Side chain swaps in a nanobody against a DUF2283 protein

The target was a DUF2283 domain-containing protein from Microcella sp.: MDIQFDPEADAAYISLRGNESTYSHMVALDPESAGGMFNFDFDTDGLLMGVEILGARLLLHPDVLSASGGSAVSSGL

The starting binder was this nanobody, numbered sequentially along its chain: QVQLQESGGGLVQAGGSLRLSCAASGRTDSIRYVGWFRQAPGTEREFVAAIAWSGGSTYYADSVKGRFTISIDKAKNTVYLQMNSLKPEDTAVYYCAASVRDGSGYVLHYWGQGTQVTVSS

Predicted structure:
Amino acid sequence: MDIQFDPEADAAYISLRGNESTYSHMVALDPESAGGMFNFDFDTDGLLMGVEILGARLLLHPDVLSASGGSAVSSGL
Amino acid sequence: QVQLQESGGGLVQAGGSLRLSCAASGRTDSIRYVGWFRQAPGTEREFVAAIAWSGGSTYYADSVKGRFTISIDKAKNTVYLQMNSLKPEDTAVYYCAASVRDGSGYVLHYWGQGTQVTVSS
């Protein structure tokens, strides 16, 4: 399990690396109900592959963000 | 694999309106959502608004709620940001970004070059 934080997008991605099966689809929670954007990625077997959290500084404890091991950077080119 | 091109920025008086466009091209079938971000000189990049590529879900920063509206025209692969009741503090370079699922199961963000919005008092 791995957490990547992109500070430019204020987006965290929690990856369940043990589940490297084929991506199928994303389900978004209602942002008003959730207090932010939470995006759930599922594989073709219906298993959760990862969770993206937009607005991560408001929704995750700072210790979680500072402990993230990734340097998942935007690749805007 | 996704290219984004912003347009519609400019100079406007406080209380005025602008509409920004973000045209997406390339592998647009892999886009999960498109967001708008902004950055004024000497500050961190700030989230503004996002819309799911399906068009169903929208999310806004508190500072723009009720003033800005994000929308999508899927036939044109274009996301719009309607900005009303503009304030001098909205002055920034506005960037669109696409969240894209790659083949490895990770998520990447692709950014446009930015468009300047200047709100004069």

Nothing here was measured, and every structure and outcome is a computed prediction.

1. The first mutant changed Tyr110 to Val in the binder's CDR3 loop, where the tyrosine had no lasting contact with the target. The swap had a neutral influence on predicted binding. Valine made no lasting contact either, so this position probably contributed little. The starting design remained the running best.

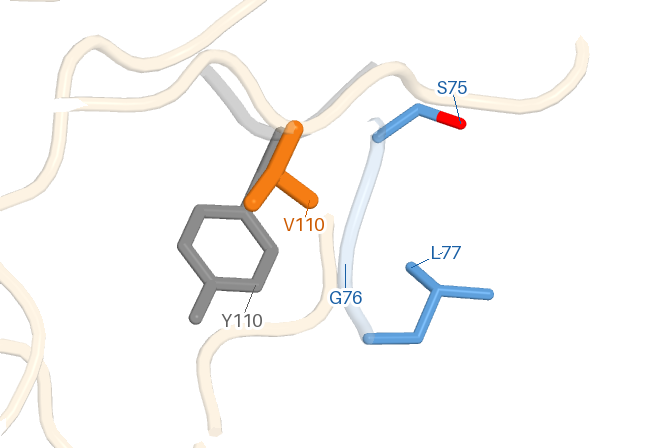
Tyr110 to Val near target Ser75, Gly76 and Leu77, with the old side chain gray, the new one orange and target residues blue. Throughout, dashed lines are the polar contacts of just the one model drawn; a bond that most other predictions lack is treated as absent in the text.

2. Next came Val107 to Ile, at a CDR3 residue that rested against target Tyr13. The binder ended up binding about as well as before in the prediction. Isoleucine kept that contact and added a backbone hydrogen bond to target Gln4. Either branched side chain seemed adequate beside the ring, and valine stayed.

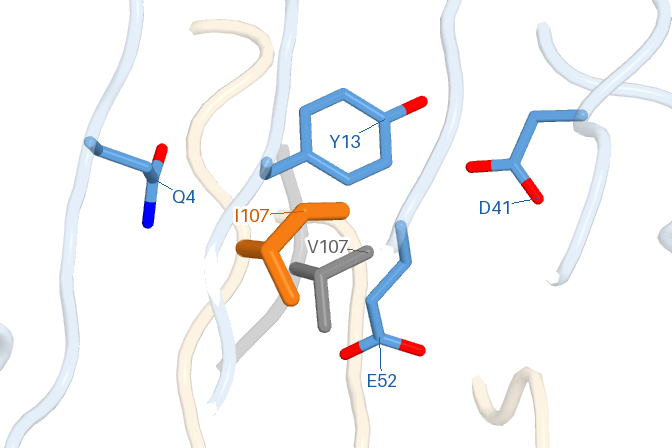
Val107 to Ile, with target Gln4, Tyr13, Asp41 and Glu52.

3. This mutant combined Tyr59 to Lys in CDR2 with Ser99 to Thr in CDR3. The tyrosine lay against target Pro31, Gly36 and Met37, while the serine only grazed target Glu52. With both swaps, the complex was predicted to form less readily. No reliable bound arrangement emerged, so there were no new contacts to read. A charged lysine may have suited that largely nonpolar patch poorly, but threonine could also have been responsible. Neither was kept.

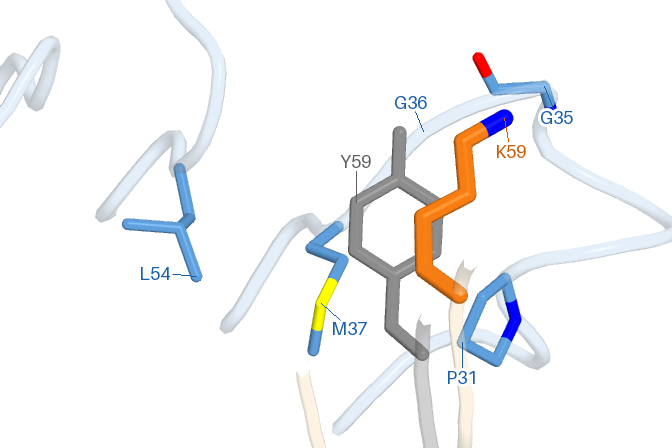
Tyr59 to Lys, with target Pro31, Gly35, Gly36, Met37 and Leu54.

4. Arg101 to Tyr replaced a CDR3 residue that hydrogen bonded to target Tyr13, leaned on target Tyr23 and formed a salt bridge with target Asp41. Predicted affinity roughly matched the running best. Tyrosine gave up the polar links but packed against target Tyr23 and Met49, which perhaps made up the difference in this setting. Arginine was retained.

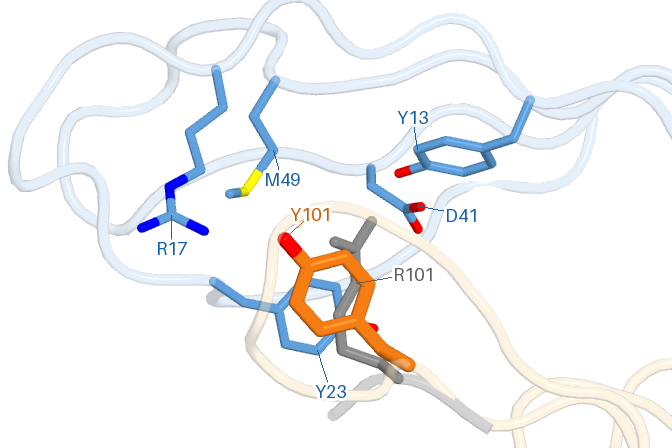
Arg101 to Tyr, with target Tyr13, Tyr23, Asp41 and Met49.

5. Ala52 to Leu enlarged a CDR2 residue that had no consistent contact with the target. The swap favored binding in the prediction. Leucine reached target Ala28 and Met37, and binder Ser99 gained a hydrogen bond to target Glu52. The longer hydrophobic side chain likely covered nonpolar surface that alanine was too short to reach. This mutant became the running best.

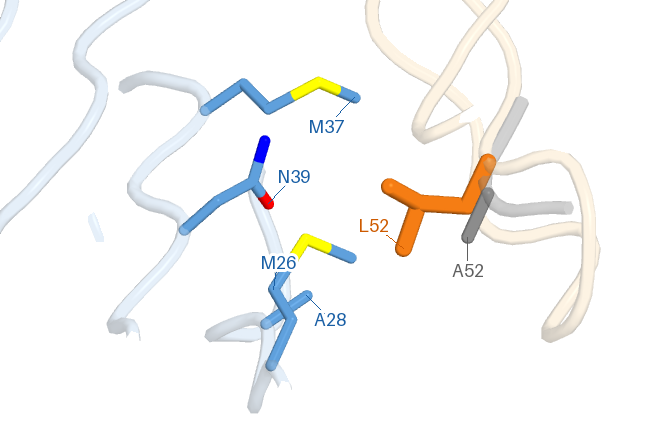
Ala52 to Leu, with target Met26, Ala28, Met37 and Asn39.

6. With Leu52 in place, the next swap was His109 to Tyr in CDR3. The histidine now hydrogen bonded to target Asp6 and sat against target Ala9. Modelled binding ended up about where it had been. Tyrosine packed against target Asp6, Ala9 and Ala11 and hydrogen bonded to target Glu52. Exchanging one acidic partner for another looked like an even trade, and histidine stayed.

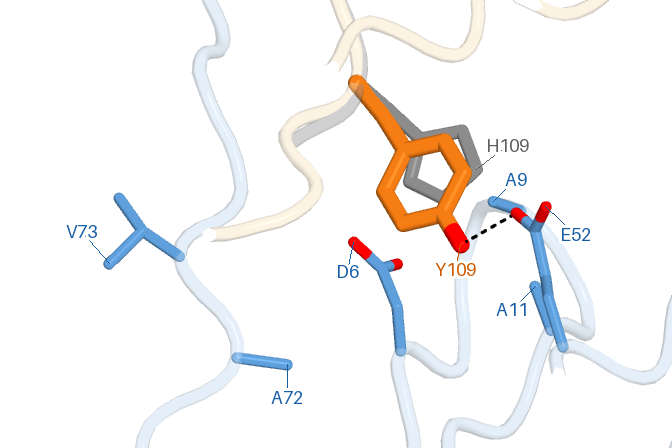
His109 to Tyr, with target Asp6, Ala9, Ala11 and Glu52.

7. Leu108 to Phe altered a CDR3 residue that nestled against target Val73. Upon this swap, the complex was predicted to form less readily. Phenylalanine lost that packing and merely brushed target Gln4 and Leu77. The larger, rigid ring may have been hard to seat here, and it was not carried forward.

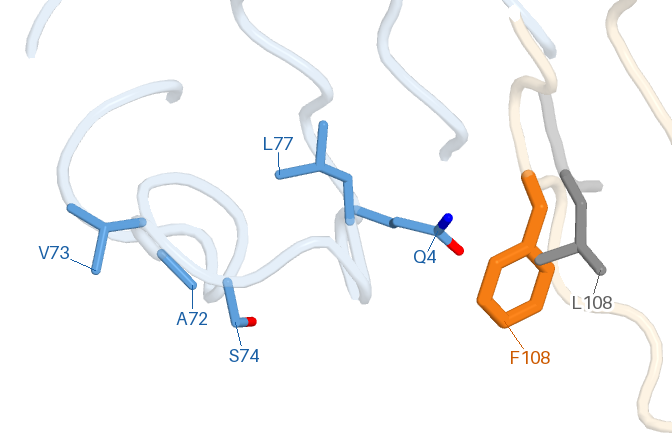
Leu108 to Phe, with target Gln4, Val73 and Leu77.

8. Ser104 to Phe and His109 to Leu came together in CDR3. The serine had no persistent target contact, while the histidine hydrogen bonded to target Asp6 and touched target Ala9. Computed affinity decreased relative to the running best. Phenylalanine found no steady partner, and leucine only packed against Asp6. Leucine's side chain cannot hydrogen bond to an acid, which was a plausible cost, although the pairing left the cause unsettled. Both were dropped.

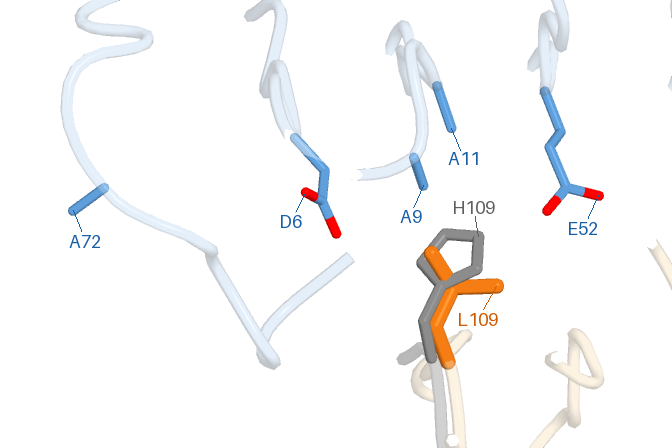
His109 to Leu, with target Asp6, Ala9, Ala11 and Glu52.

9. Arg101 to Val returned to the CDR3 arginine that engaged target Tyr13, Tyr23 and Asp41. The swap strongly disfavored predicted binding. The binder could not be placed on the target with confidence, leaving valine's contacts unknown. A short, nonpolar side chain presumably offered neither arginine's polar reach nor the broad packing face of tyrosine. The running best was unchanged.

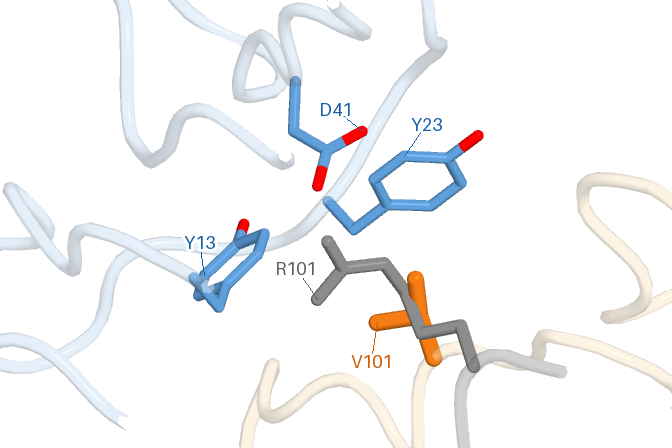
Arg101 to Val, with target Tyr13, Tyr23 and Asp41.

10. This mutant paired Arg101 to Asn with Leu108 to Ile, changing the arginine beside target Tyr13, Tyr23 and Asp41 and the leucine on target Val73. The binder ended up binding worse in the prediction. Asparagine kept the Tyr23 contact, lost Tyr13 and replaced the Asp41 salt bridge with a hydrogen bond, while isoleucine had no stable contact. Binder Arg32 gained packing on target Glu52, and binder His109 a hydrogen bond to it. Those gains apparently fell short of the losses from one or both swaps, and neither was kept.

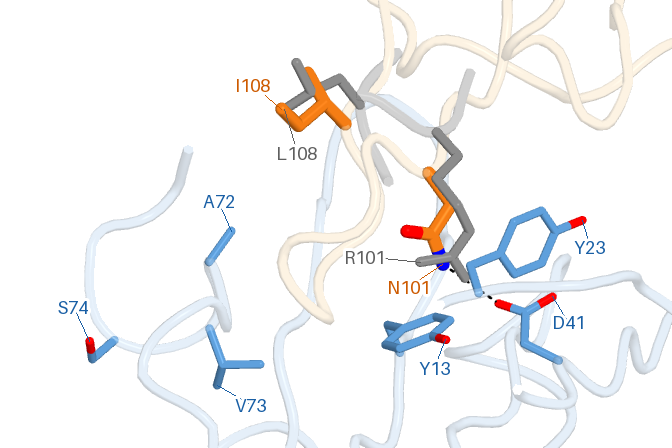
Arg101 to Asn and Leu108 to Ile, with target Tyr13, Tyr23, Asp41 and Val73.

11. Ser99 to Glu was combined with Tyr106 to Leu, both in CDR3. The serine hydrogen bonded to target Glu52, and the tyrosine only skimmed target Gln4 and Gly76. After these swaps, the complex was expected to form less readily. The new glutamate sat close to Glu52, leucine just reached Gln4, and binder Ala50 lost its packing on target Met37. Repulsion between the negative charges was the likeliest explanation, though it was not tested alone. Both swaps were discarded.

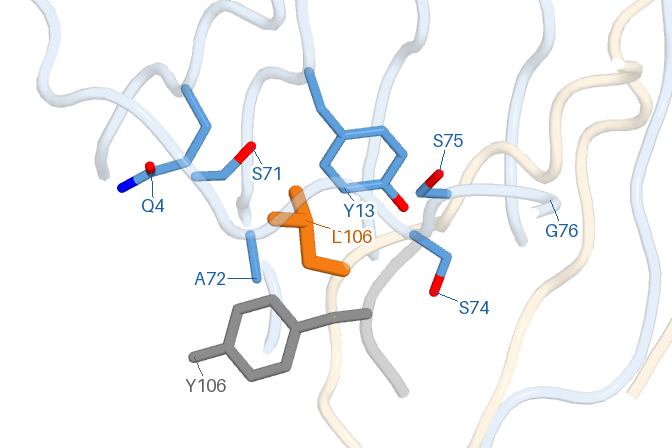
Tyr106 to Leu, with target Gln4, Tyr13 and Gly76.

12. Arg101 to Tyr came up again, now in the binder carrying Leu52, where arginine still contacted target Tyr13, Tyr23 and Asp41. Predicted affinity fell below that of the running best. Tyrosine again lay against target Tyr23 and Met49. Binder Tyr106 gained a hydrogen bond to target Asp2 and packing on target Ser15, and target Glu52 gained a hydrogen bond from binder His109 while losing the one from binder Ser99. That loss may explain why a previously neutral swap now carried a cost, but the contacts were not decisive. Arginine stayed.

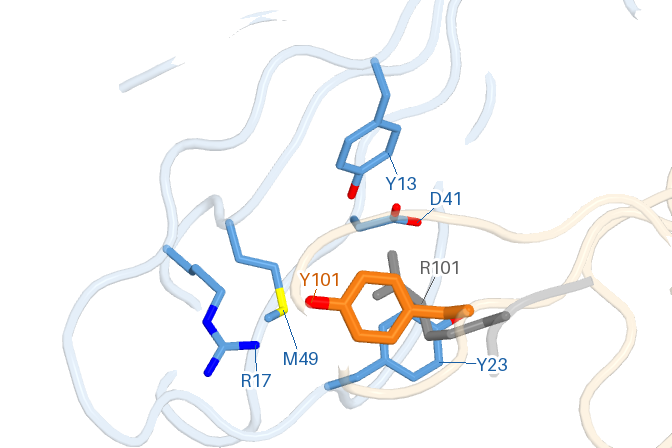
Arg101 to Tyr, with target Tyr13, Arg17, Tyr23, Asp41 and Met49.

13. Tyr33 to Thr changed a CDR1 residue whose ring lay across target Met37, Glu52 and Leu54. The swap was predicted to disfavor binding by a wide margin. No trustworthy placement of the binder resulted. Threonine was probably too small to span the surface that the ring had covered, and it was not kept.

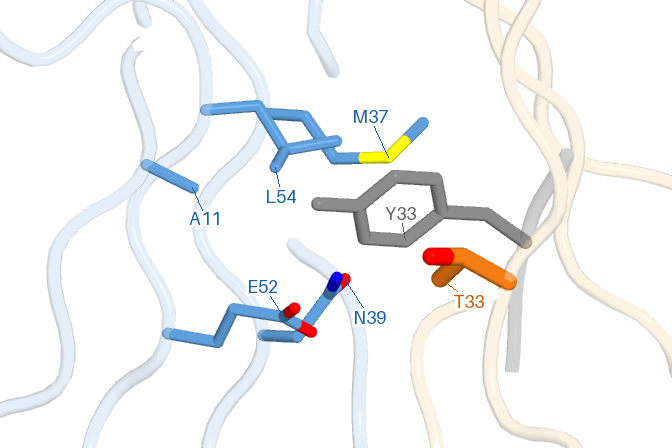
Tyr33 to Thr, with target Met37, Glu52 and Leu54.

14. Tyr33 to Trp replaced the same ring on target Met37, Glu52 and Leu54. The binder ended up binding better in the prediction. Tryptophan preserved that packing and hydrogen bonded to Glu52. Elsewhere, binder His109 gained packing on target Asp6, and binder Ala50 lost touch with Met37. The indole likely suited this mixed patch by offering a wide face to the hydrophobic residues and an NH group to the acid. This mutant became the running best, carrying Trp33 and Leu52.

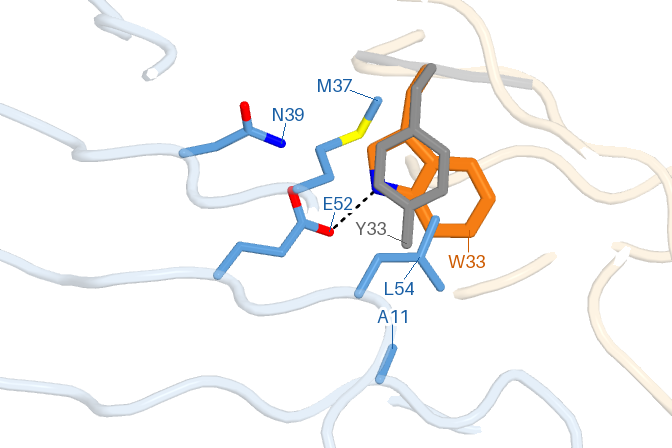
Tyr33 to Trp, with target Met37, Glu52 and Leu54.

15. Tyr59 to Leu in CDR2 came with Leu108 to Ala in CDR3. The tyrosine rested on target Pro31, Gly35 and Gly36 and hydrogen bonded to the Gly35 backbone, while Leu108 by now only brushed target Ala72, Val73 and Ser74. Upon these swaps, the complex was predicted to form more readily. Leu59 held on to Pro31 and Gly36, Ala108 had no regular contact, and binder Tyr106 settled against target Tyr13. A compact hydrophobe may have fitted the proline and glycine patch, or alanine may have let CDR3 adjust, but their effects could not be separated. Both joined the running best.

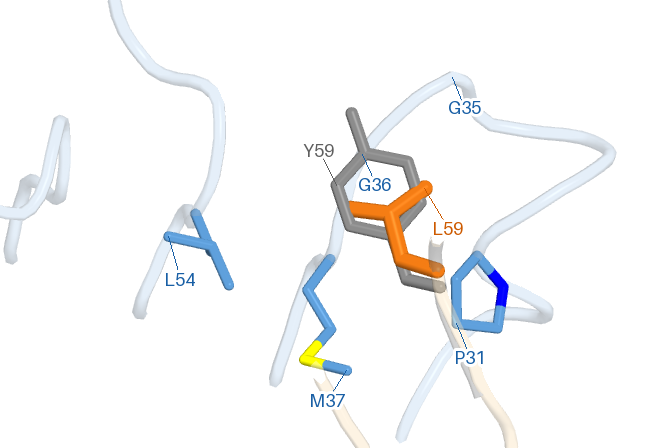
Tyr59 to Leu, with target Pro31, Gly35, Gly36, Met37 and Leu54.

16. Asp102 to Ile removed a CDR3 charge that had no steady partner on the target. Computed affinity was about level with the running best. Isoleucine also lacked a partner, though its neighbors shifted. Binder Ser104 traded a backbone hydrogen bond with target Arg17 for a bond to the backbone of target Ser21, and binder Tyr106 moved from target Tyr13 to target Gly18 and Asn19. These changes seemed to cancel, and aspartate stayed.

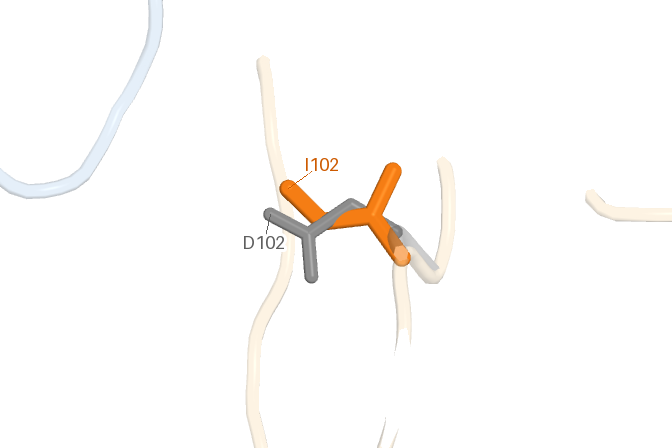
Asp102 to Ile, with no target residue near enough to be drawn.

17. His109 to Tyr was repeated on the updated binder, where histidine hydrogen bonded to target Asp6 and packed against it and target Ala9. The swap had a neutral influence on modelled binding. Tyrosine again touched target Asp6, Ala9 and Ala11 and hydrogen bonded to target Glu52, while binder Tyr106 came away from target Tyr13. Either polar ring appeared to serve, and histidine was retained.

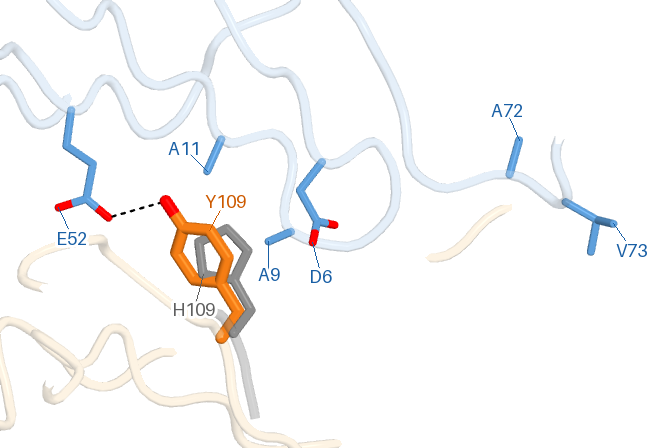
His109 to Tyr, with target Asp6, Ala9, Ala11 and Glu52.

The best design overall carried Tyr33 to Trp, Ala52 to Leu, Tyr59 to Leu and Leu108 to Ala. It was predicted to bind far better than the starting nanobody, with moderate confidence in the modelled interface.

Its sequence was: QVQLQESGGGLVQAGGSLRLSCAASGRTDSIRWVGWFRQAPGTEREFVAAILWSGGSTLYADSVKGRFTISIDKAKNTVYLQMNSLKPEDTAVYYCAASVRDGSGYVAHYWGQGTQVTVSS

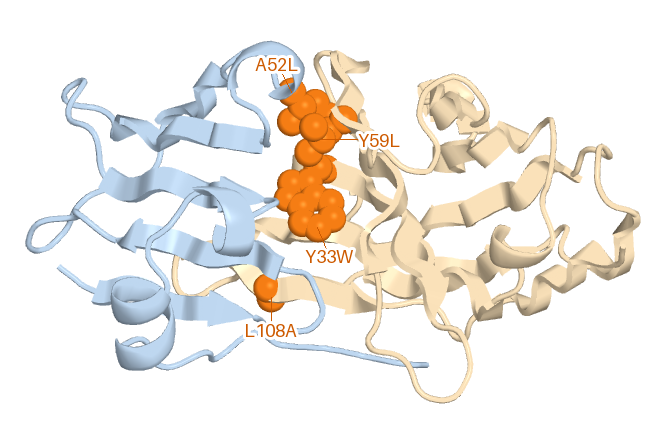
The whole final complex, with the target pale blue, the binder pale orange and the side chains that differ from the start as orange spheres.

Taken together, the predictions favored generous hydrophobic cover around target Met37. That meant a large aromatic at binder position 33, preferably tryptophan, which also bonded to target Glu52, and leucine at 52 to reach target Ala28. Leucine at binder position 59, beside target Pro31, and alanine at 108 were supported only as a pair. In the untested framework, binder Phe37, Phe47 and Trp111 supplied further packing around target Glu8, Ala9 and Leu54.

Near the target's acids, the predictions favored hydrogen bond donors and positive charge: serine at binder position 99, histidine or tyrosine at 109, and arginine at 101, although that arginine retained only its packing on target Tyr23 in the final model. Binder Arg32, never swapped, formed salt bridges with target Asp41 and Glu52. The clearest things to avoid in the binder were short side chains like threonine at 33 or valine at 101, followed by phenylalanine at 108 and, on the weaker evidence of paired swaps, lysine at 59, leucine at 109 and an acid at 99.